A phenylalanine in a loop is the most distinctive residue of this site on the large ribosomal subunit protein mL53 from Debaryomycetaceae. The binder is an 87-residue minibinder. All structures and binding outcomes here are computed predictions, and none has been measured in an experiment.

Target sequence: MITKYFTHAVVRFHPFTEGARPARIFLQRLPSSTKIDCKVVTKPTDKQEIKVTFKDKHVMSVDPTTMNFEDMTDYFNVHSRKLRIQDAIQD

Starting binder: SRRLRRIKSEADAKILVLLNRFLPRFLKLLAQVRAIVERVVNENGGDEDSPEVDAALEALEAKLDALAKEYQKEEGVIIADAQAKAN

That residue is the target's Phe16, which sits among Leu19, Phe22 and Phe26 from the binder's first helix and Leu67, Ala68 and Tyr71 from its second. Nearby, a target helix presents Arg21, Arg24 and Arg29, and a target strand presents Cys38 and Val40. Each candidate carries one substitution and is compared with the parent, the best design up to that point.

What happens when D54N turns an aspartate in the binder's second helix into its neutral amide?

Result: The candidate is predicted to bind more tightly. Asp54 forms a salt bridge with the target's Arg29, and Asn54 keeps that partner through a hydrogen bond. Elsewhere, the binder's Phe26 reaches target Arg24, and its Arg34 and Glu38 gain hydrogen bonds to the target's Leu27 backbone and Ser32, respectively. The benefit may come from this wider adjustment. D54N is carried forward.

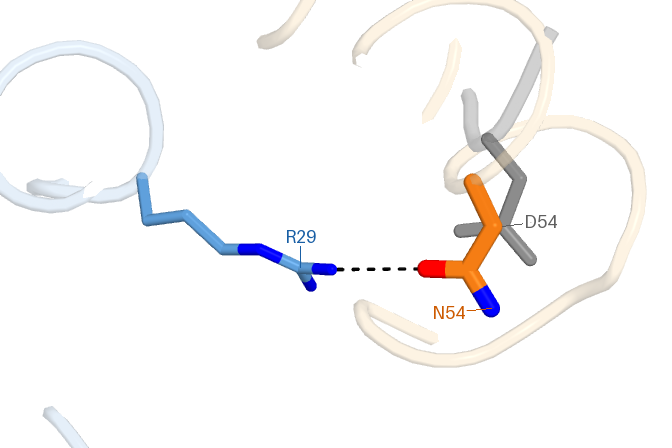
D54N beside target Arg29, with the old binder laid onto the new pose, the old side chain gray, the new one orange and the target residue blue. Dashes in these pictures mark polar contacts in a single prediction; some don't hold up in repeat predictions, and the text doesn't count them.

How does the first helix take L19M, a flexible methionine in place of a branched leucine?

Result: Predicted binding is about the same, and the parent stays. Leu19 rests against the target's Phe16, Val40 and Thr42. Met19 keeps these and adds His14 and Pro15, but the binder's Leu16 and Glu61 lose some packing, so gains and losses may cancel.

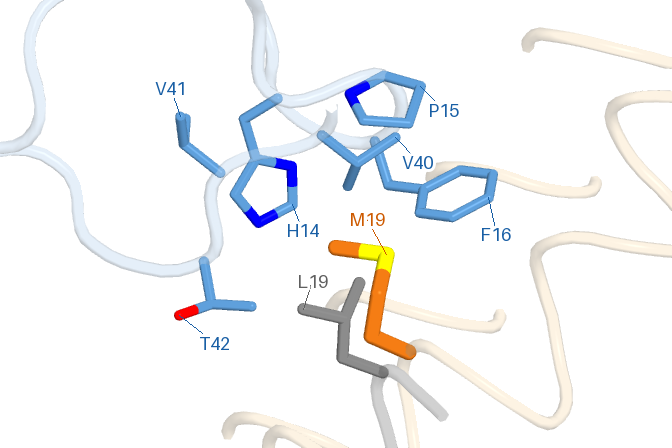
L19M with target His14, Pro15, Phe16, Val40, Val41 and Thr42.

What does F22Y do by adding a hydroxyl to a ring in the first helix?

Result: This candidate is expected to be a weaker binder. Either ring lies against the target's Phe16, while the binder's Leu64 loses touch with target Gln28. The hydroxyl may be costly to shield from water, but the contacts give no clear explanation.

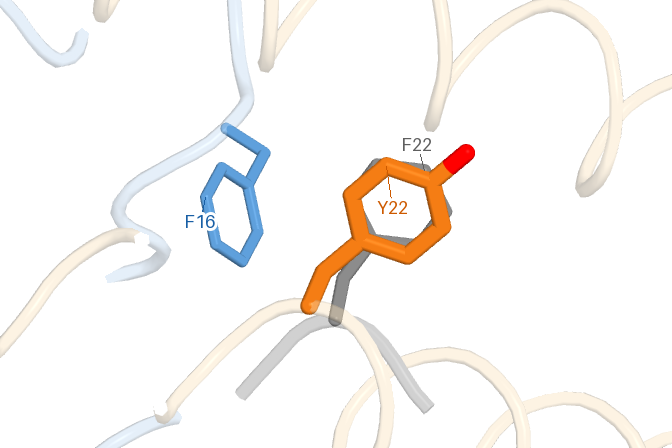
F22Y beside target Phe16.

One turn along the helix, what follows when F26L trades an aromatic ring for leucine?

Result: The candidate is predicted to bind much more weakly. Phe26 spans the target's Phe13, Pro15, Phe16 and Arg24, whereas Leu26 reaches only Pro15 and Phe16. Leucine is still hydrophobic, which suggests that this spot needs the size and flat face of the ring.

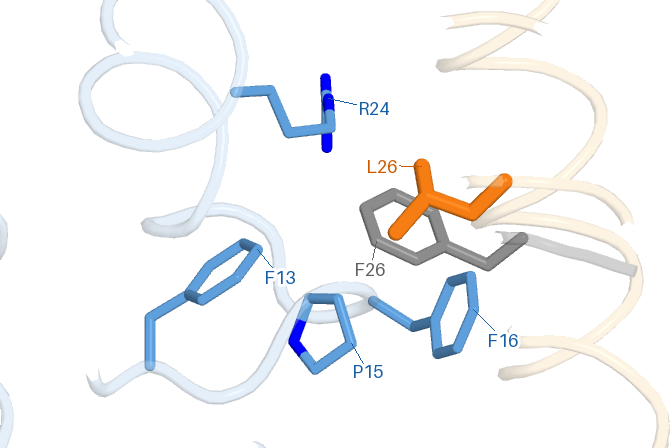
L26 replacing Phe26 (F26L) among target Phe13, Pro15, Phe16 and Arg24.

How does L57Y, which places a tyrosine in the second helix, compare with the parent?

Result: Expected binding is essentially unchanged, so the substitution is not kept. Both leucine and tyrosine lean on the target's Arg29, and the larger side chain finds no additional partner.

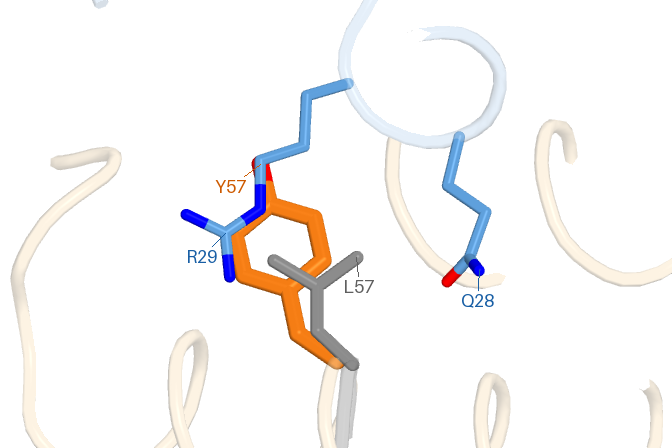
L57Y with target Gln28 and Arg29.

What if L19Q puts a polar glutamine at binder position 19?

Result: A much weaker binder is expected. Gln19 still touches the target's Thr42 and hydrogen bonds to its backbone, but gives up leucine's contacts with Phe16 and Val40. The binder's Leu67 and Tyr71 also lose target Phe16 and His14, respectively. Since methionine is tolerated, the likely requirement is a nonpolar side chain, for which the new hydrogen bond does not compensate.

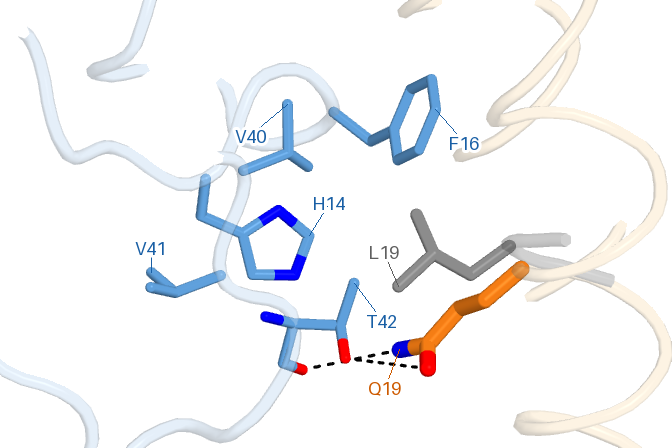
L19Q with target His14, Phe16, Val40, Val41 and Thr42.

In the loop between the binder's helices, what is the effect of E48T?

Result: The candidate is predicted to bind more weakly. In the parent, Glu48 hydrogen bonds to the target's Thr3 and, through its own backbone, to Arg29. Thr48 makes neither bond and only grazes target Met1 and Arg29. Threonine is polar but probably too short to bridge the gap.

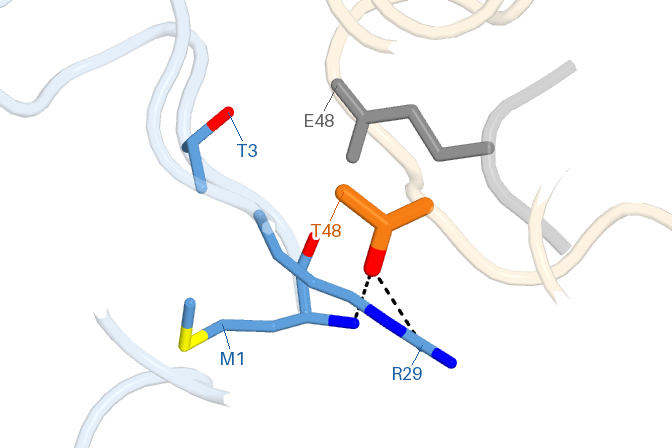
E48T near target Met1, Thr3 and Arg29.

How does a valine fare at the same loop position, in E48V?

Result: Weaker binding is predicted here too. Val48 loses glutamate's hydrogen bonds and makes no lasting contact with the target, and the bond from binder Glu38 to target Ser32 also disappears. Together, threonine and valine suggest that this position benefits from glutamate's reach, its charge or both.

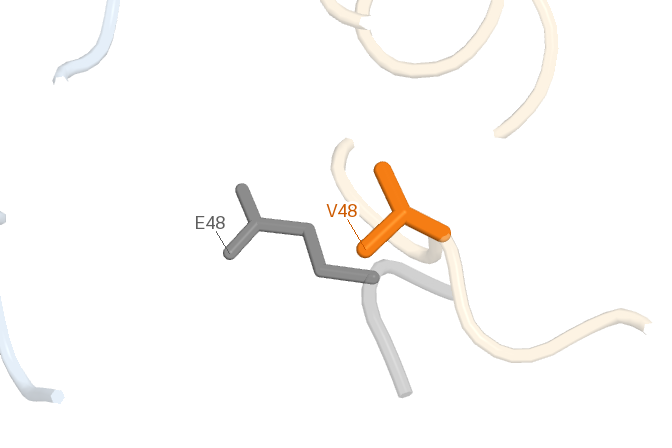
E48V with the old binder laid onto the new pose and no target residue near enough to draw.

What comes of A68D, an aspartate in place of an alanine in the second helix?

Result: This candidate is expected to be a far weaker binder. Ala68 sits against the target's Phe16. Asp68 keeps that contact and adds a salt bridge to target Arg24, while the binder's Glu61 loses its packing against target Arg24 and Ile25. Partly burying a carboxylate beside an aromatic ring probably costs more than the salt bridge returns.

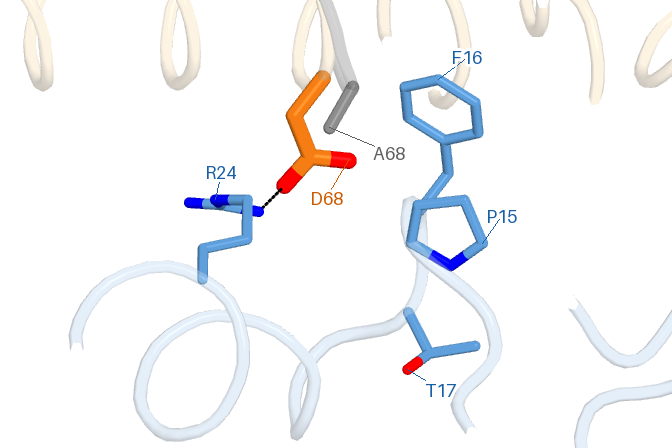
A68D with target Pro15, Phe16, Thr17 and Arg24.

What happens when L30H brings a histidine into the first helix?

Result: The candidate is predicted to bind more weakly. The binder's Leu30 touches the target's Leu27, and His30 touches Gln28 as well. However, binder Phe26 loses target Phe13, binder Val33 loses target Gln28, and a hydrogen bond from binder Arg34 moves along the target backbone from Leu27 to Gln28. The polar ring may unsettle its neighbours in a place better suited to leucine.

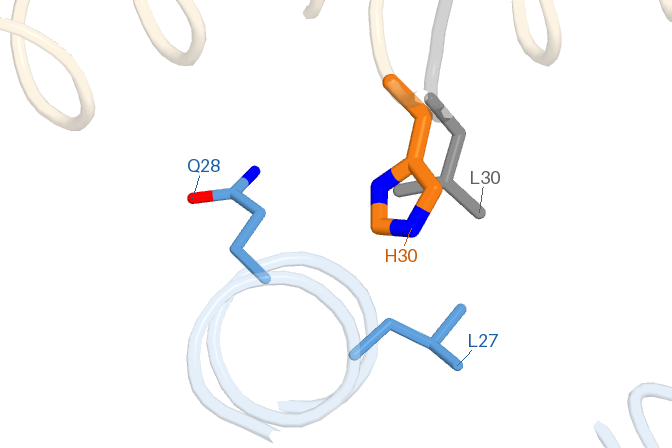
L30H beside target Leu27 and Gln28.

How does L27F, which enlarges a leucine in the binder's first helix, affect the design?

Result: A stronger binder is expected. The binder's Leu27 has no consistent partner on the target, but Phe27 reaches Cys38 and Val40 on the target strand. Binder Leu23 also gains contact with target Phe16. The ring appears to extend the hydrophobic interface over surface that leucine cannot cover. L27F joins D54N in the parent.

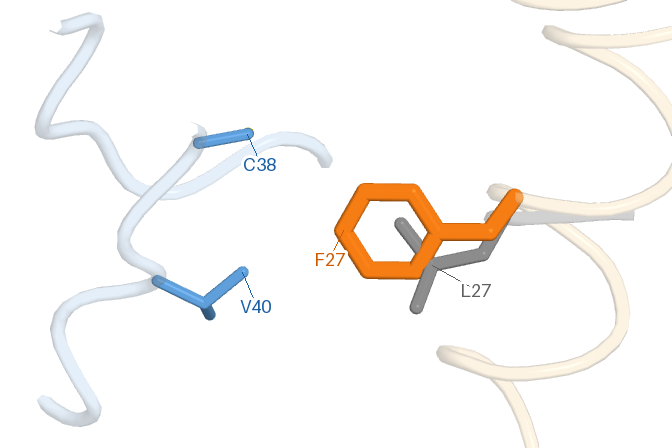
L27F with target Cys38 and Val40.

What does E61F do by exchanging a glutamate in the second helix for phenylalanine?

Result: The candidate is predicted to bind far more weakly. Glu61 lies along the target's Arg21, Arg24 and Ile25, forming a salt bridge with Arg24 and a hydrogen bond with Gln28. Phe61 retains only Ile25, and the binder's Glu48 and Asn54 lose their hydrogen bonds to target Arg29. This arginine-rich surface seems to need a polar, negatively charged partner here.

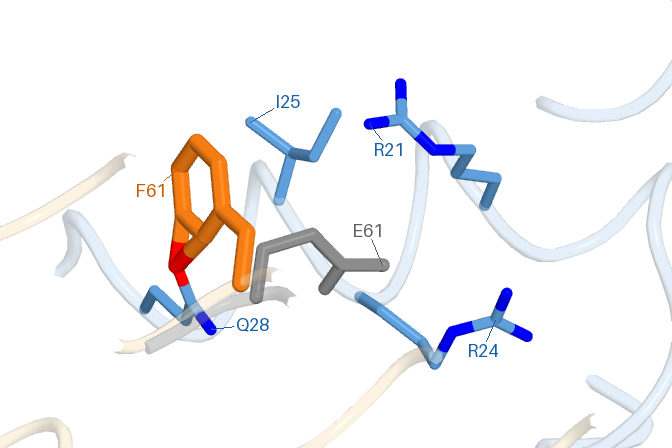
E61F with target Arg21, Arg24, Ile25 and Gln28.

What if F22W gives binder position 22 a tryptophan?

Result: The candidate is expected to bind about as well as the parent, which is retained. Like phenylalanine, Trp22 meets the target's Phe16. Binder Leu23 gains target Pro15, while binder Leu67 loses target Phe16. Because a larger ring fits, size alone is unlikely to explain the earlier tyrosine result.

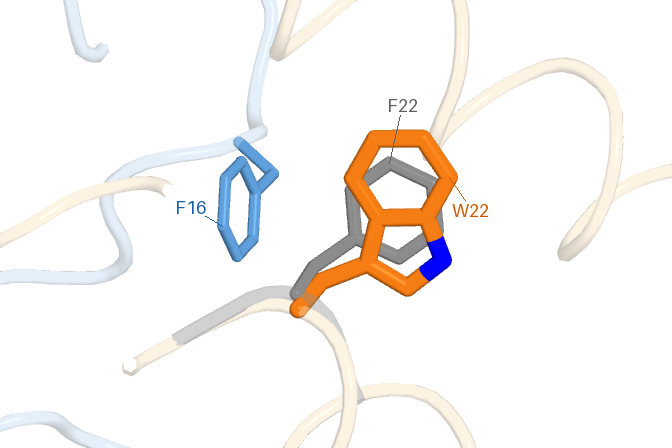
F22W beside target Phe16.

What is the effect of L16V, which shortens a side chain in the first helix?

Result: Predicted binding is weaker. The binder's Leu16 only brushes the target's Thr42, and Val16 actually makes fuller contact with it. Target Gln28 meanwhile gains binder Leu30 and loses binder Leu64. These contacts do not explain the outcome, though valine's lower preference for helices might contribute.

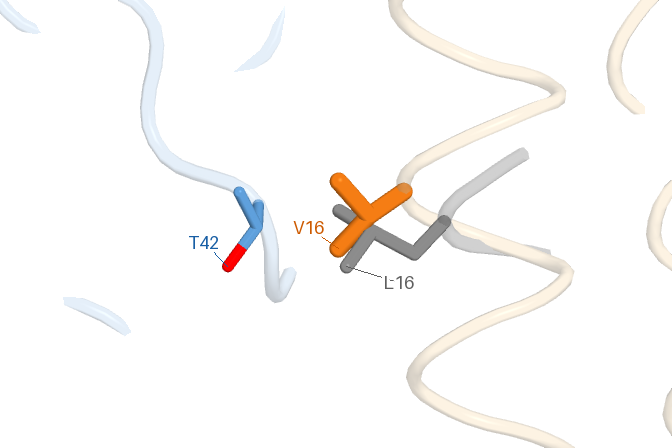
L16V beside target Thr42.

How does the binder respond to F26S, a small polar serine at position 26?

Result: It is predicted to bind much more weakly. Ser26 keeps only the target's Phe16, giving up Phe13, Pro15 and Arg24, and the binder's Leu30 and Glu61 lose packing too. As with leucine, the likely cause is the space left unfilled when the ring goes.

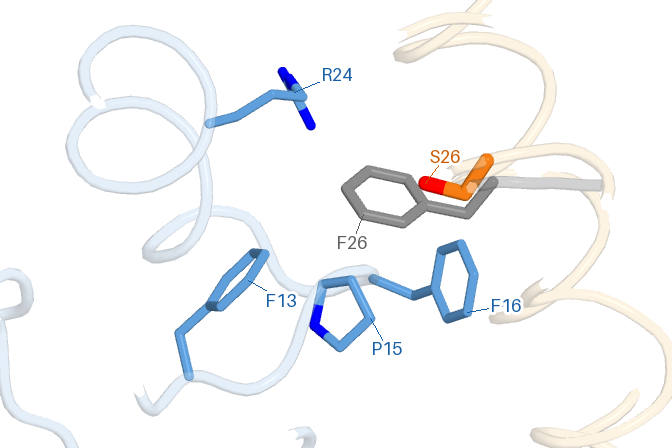
F26S among target Phe13, Pro15, Phe16 and Arg24.

What follows when L57V shortens a side chain in the second helix?

Result: This candidate is expected to be a stronger binder. Leu57 contacts the target's Arg29, and Val57 contacts Ile25 as well. The binder's Glu48 and Glu38 also gain hydrogen bonds to target Thr3 and the Ser32 backbone, respectively. Tyrosine made no real difference here, so the gain may reflect valine's particular branched shape more than relief from crowding. L57V is carried forward.

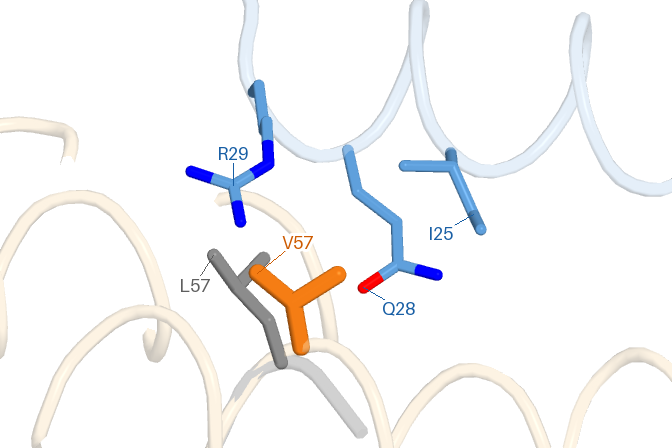
L57V with target Ile25, Gln28 and Arg29.

What does L64F bring by putting an aromatic ring in the second helix?

Result: Predicted binding holds level, and the parent stays. Leu64 and Phe64 both lie against the target's Arg24 and Gln28, so the ring seems to fit without adding anything.

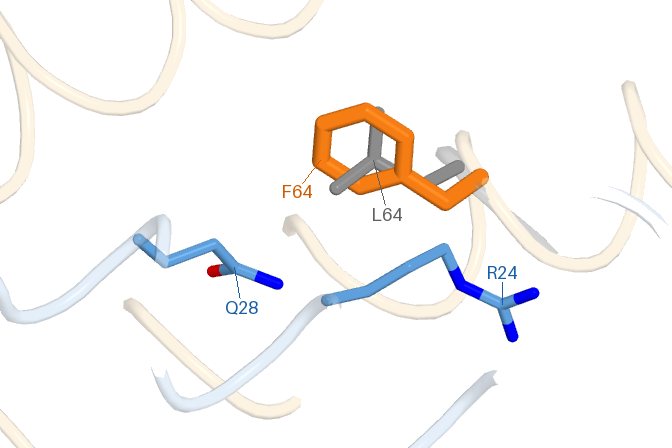
L64F with target Arg24 and Gln28.

The best design of the series combines D54N, L27F and L57V. It is predicted to bind much more tightly than the starting binder, and its interface is modelled with confidence.

Final binder: SRRLRRIKSEADAKILVLLNRFLPRFFKLLAQVRAIVERVVNENGGDEDSPEVNAAVEALEAKLDALAKEYQKEEGVIIADAQAKAN

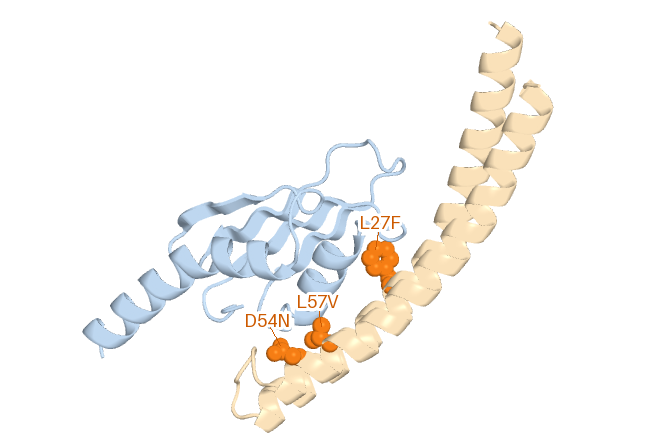
The whole final complex, with the target pale blue, the binder pale orange and the side chains changed by D54N, L27F and L57V as orange spheres.

Against this target, the predictions favor a nonpolar enclosure for its Phe16. On the binder, that means phenylalanine at 26, leucine or methionine at 19, phenylalanine or tryptophan at 22, and alanine at 68. Phenylalanine at binder position 27 extends this surface to the target's Cys38 and Val40, and leucine is preferred to the alternatives tried at binder positions 16 and 30.

Along the target's arginine-rich helix, the predictions favor a binder with glutamate at 61 to pair with Arg24, asparagine at 54 to hydrogen bond with Arg29, and valine at 57 to meet Ile25. Binder position 64 accepts leucine or phenylalanine, and glutamate at 48 ties the loop to the target's Thr3. The changes to avoid in the binder are shrinking 26, shortening 48, replacing the acid at 61 with a hydrophobic ring, and placing an amide at 19, a hydroxyl at 22 or a charge at 68, even where a new hydrogen bond or salt bridge forms.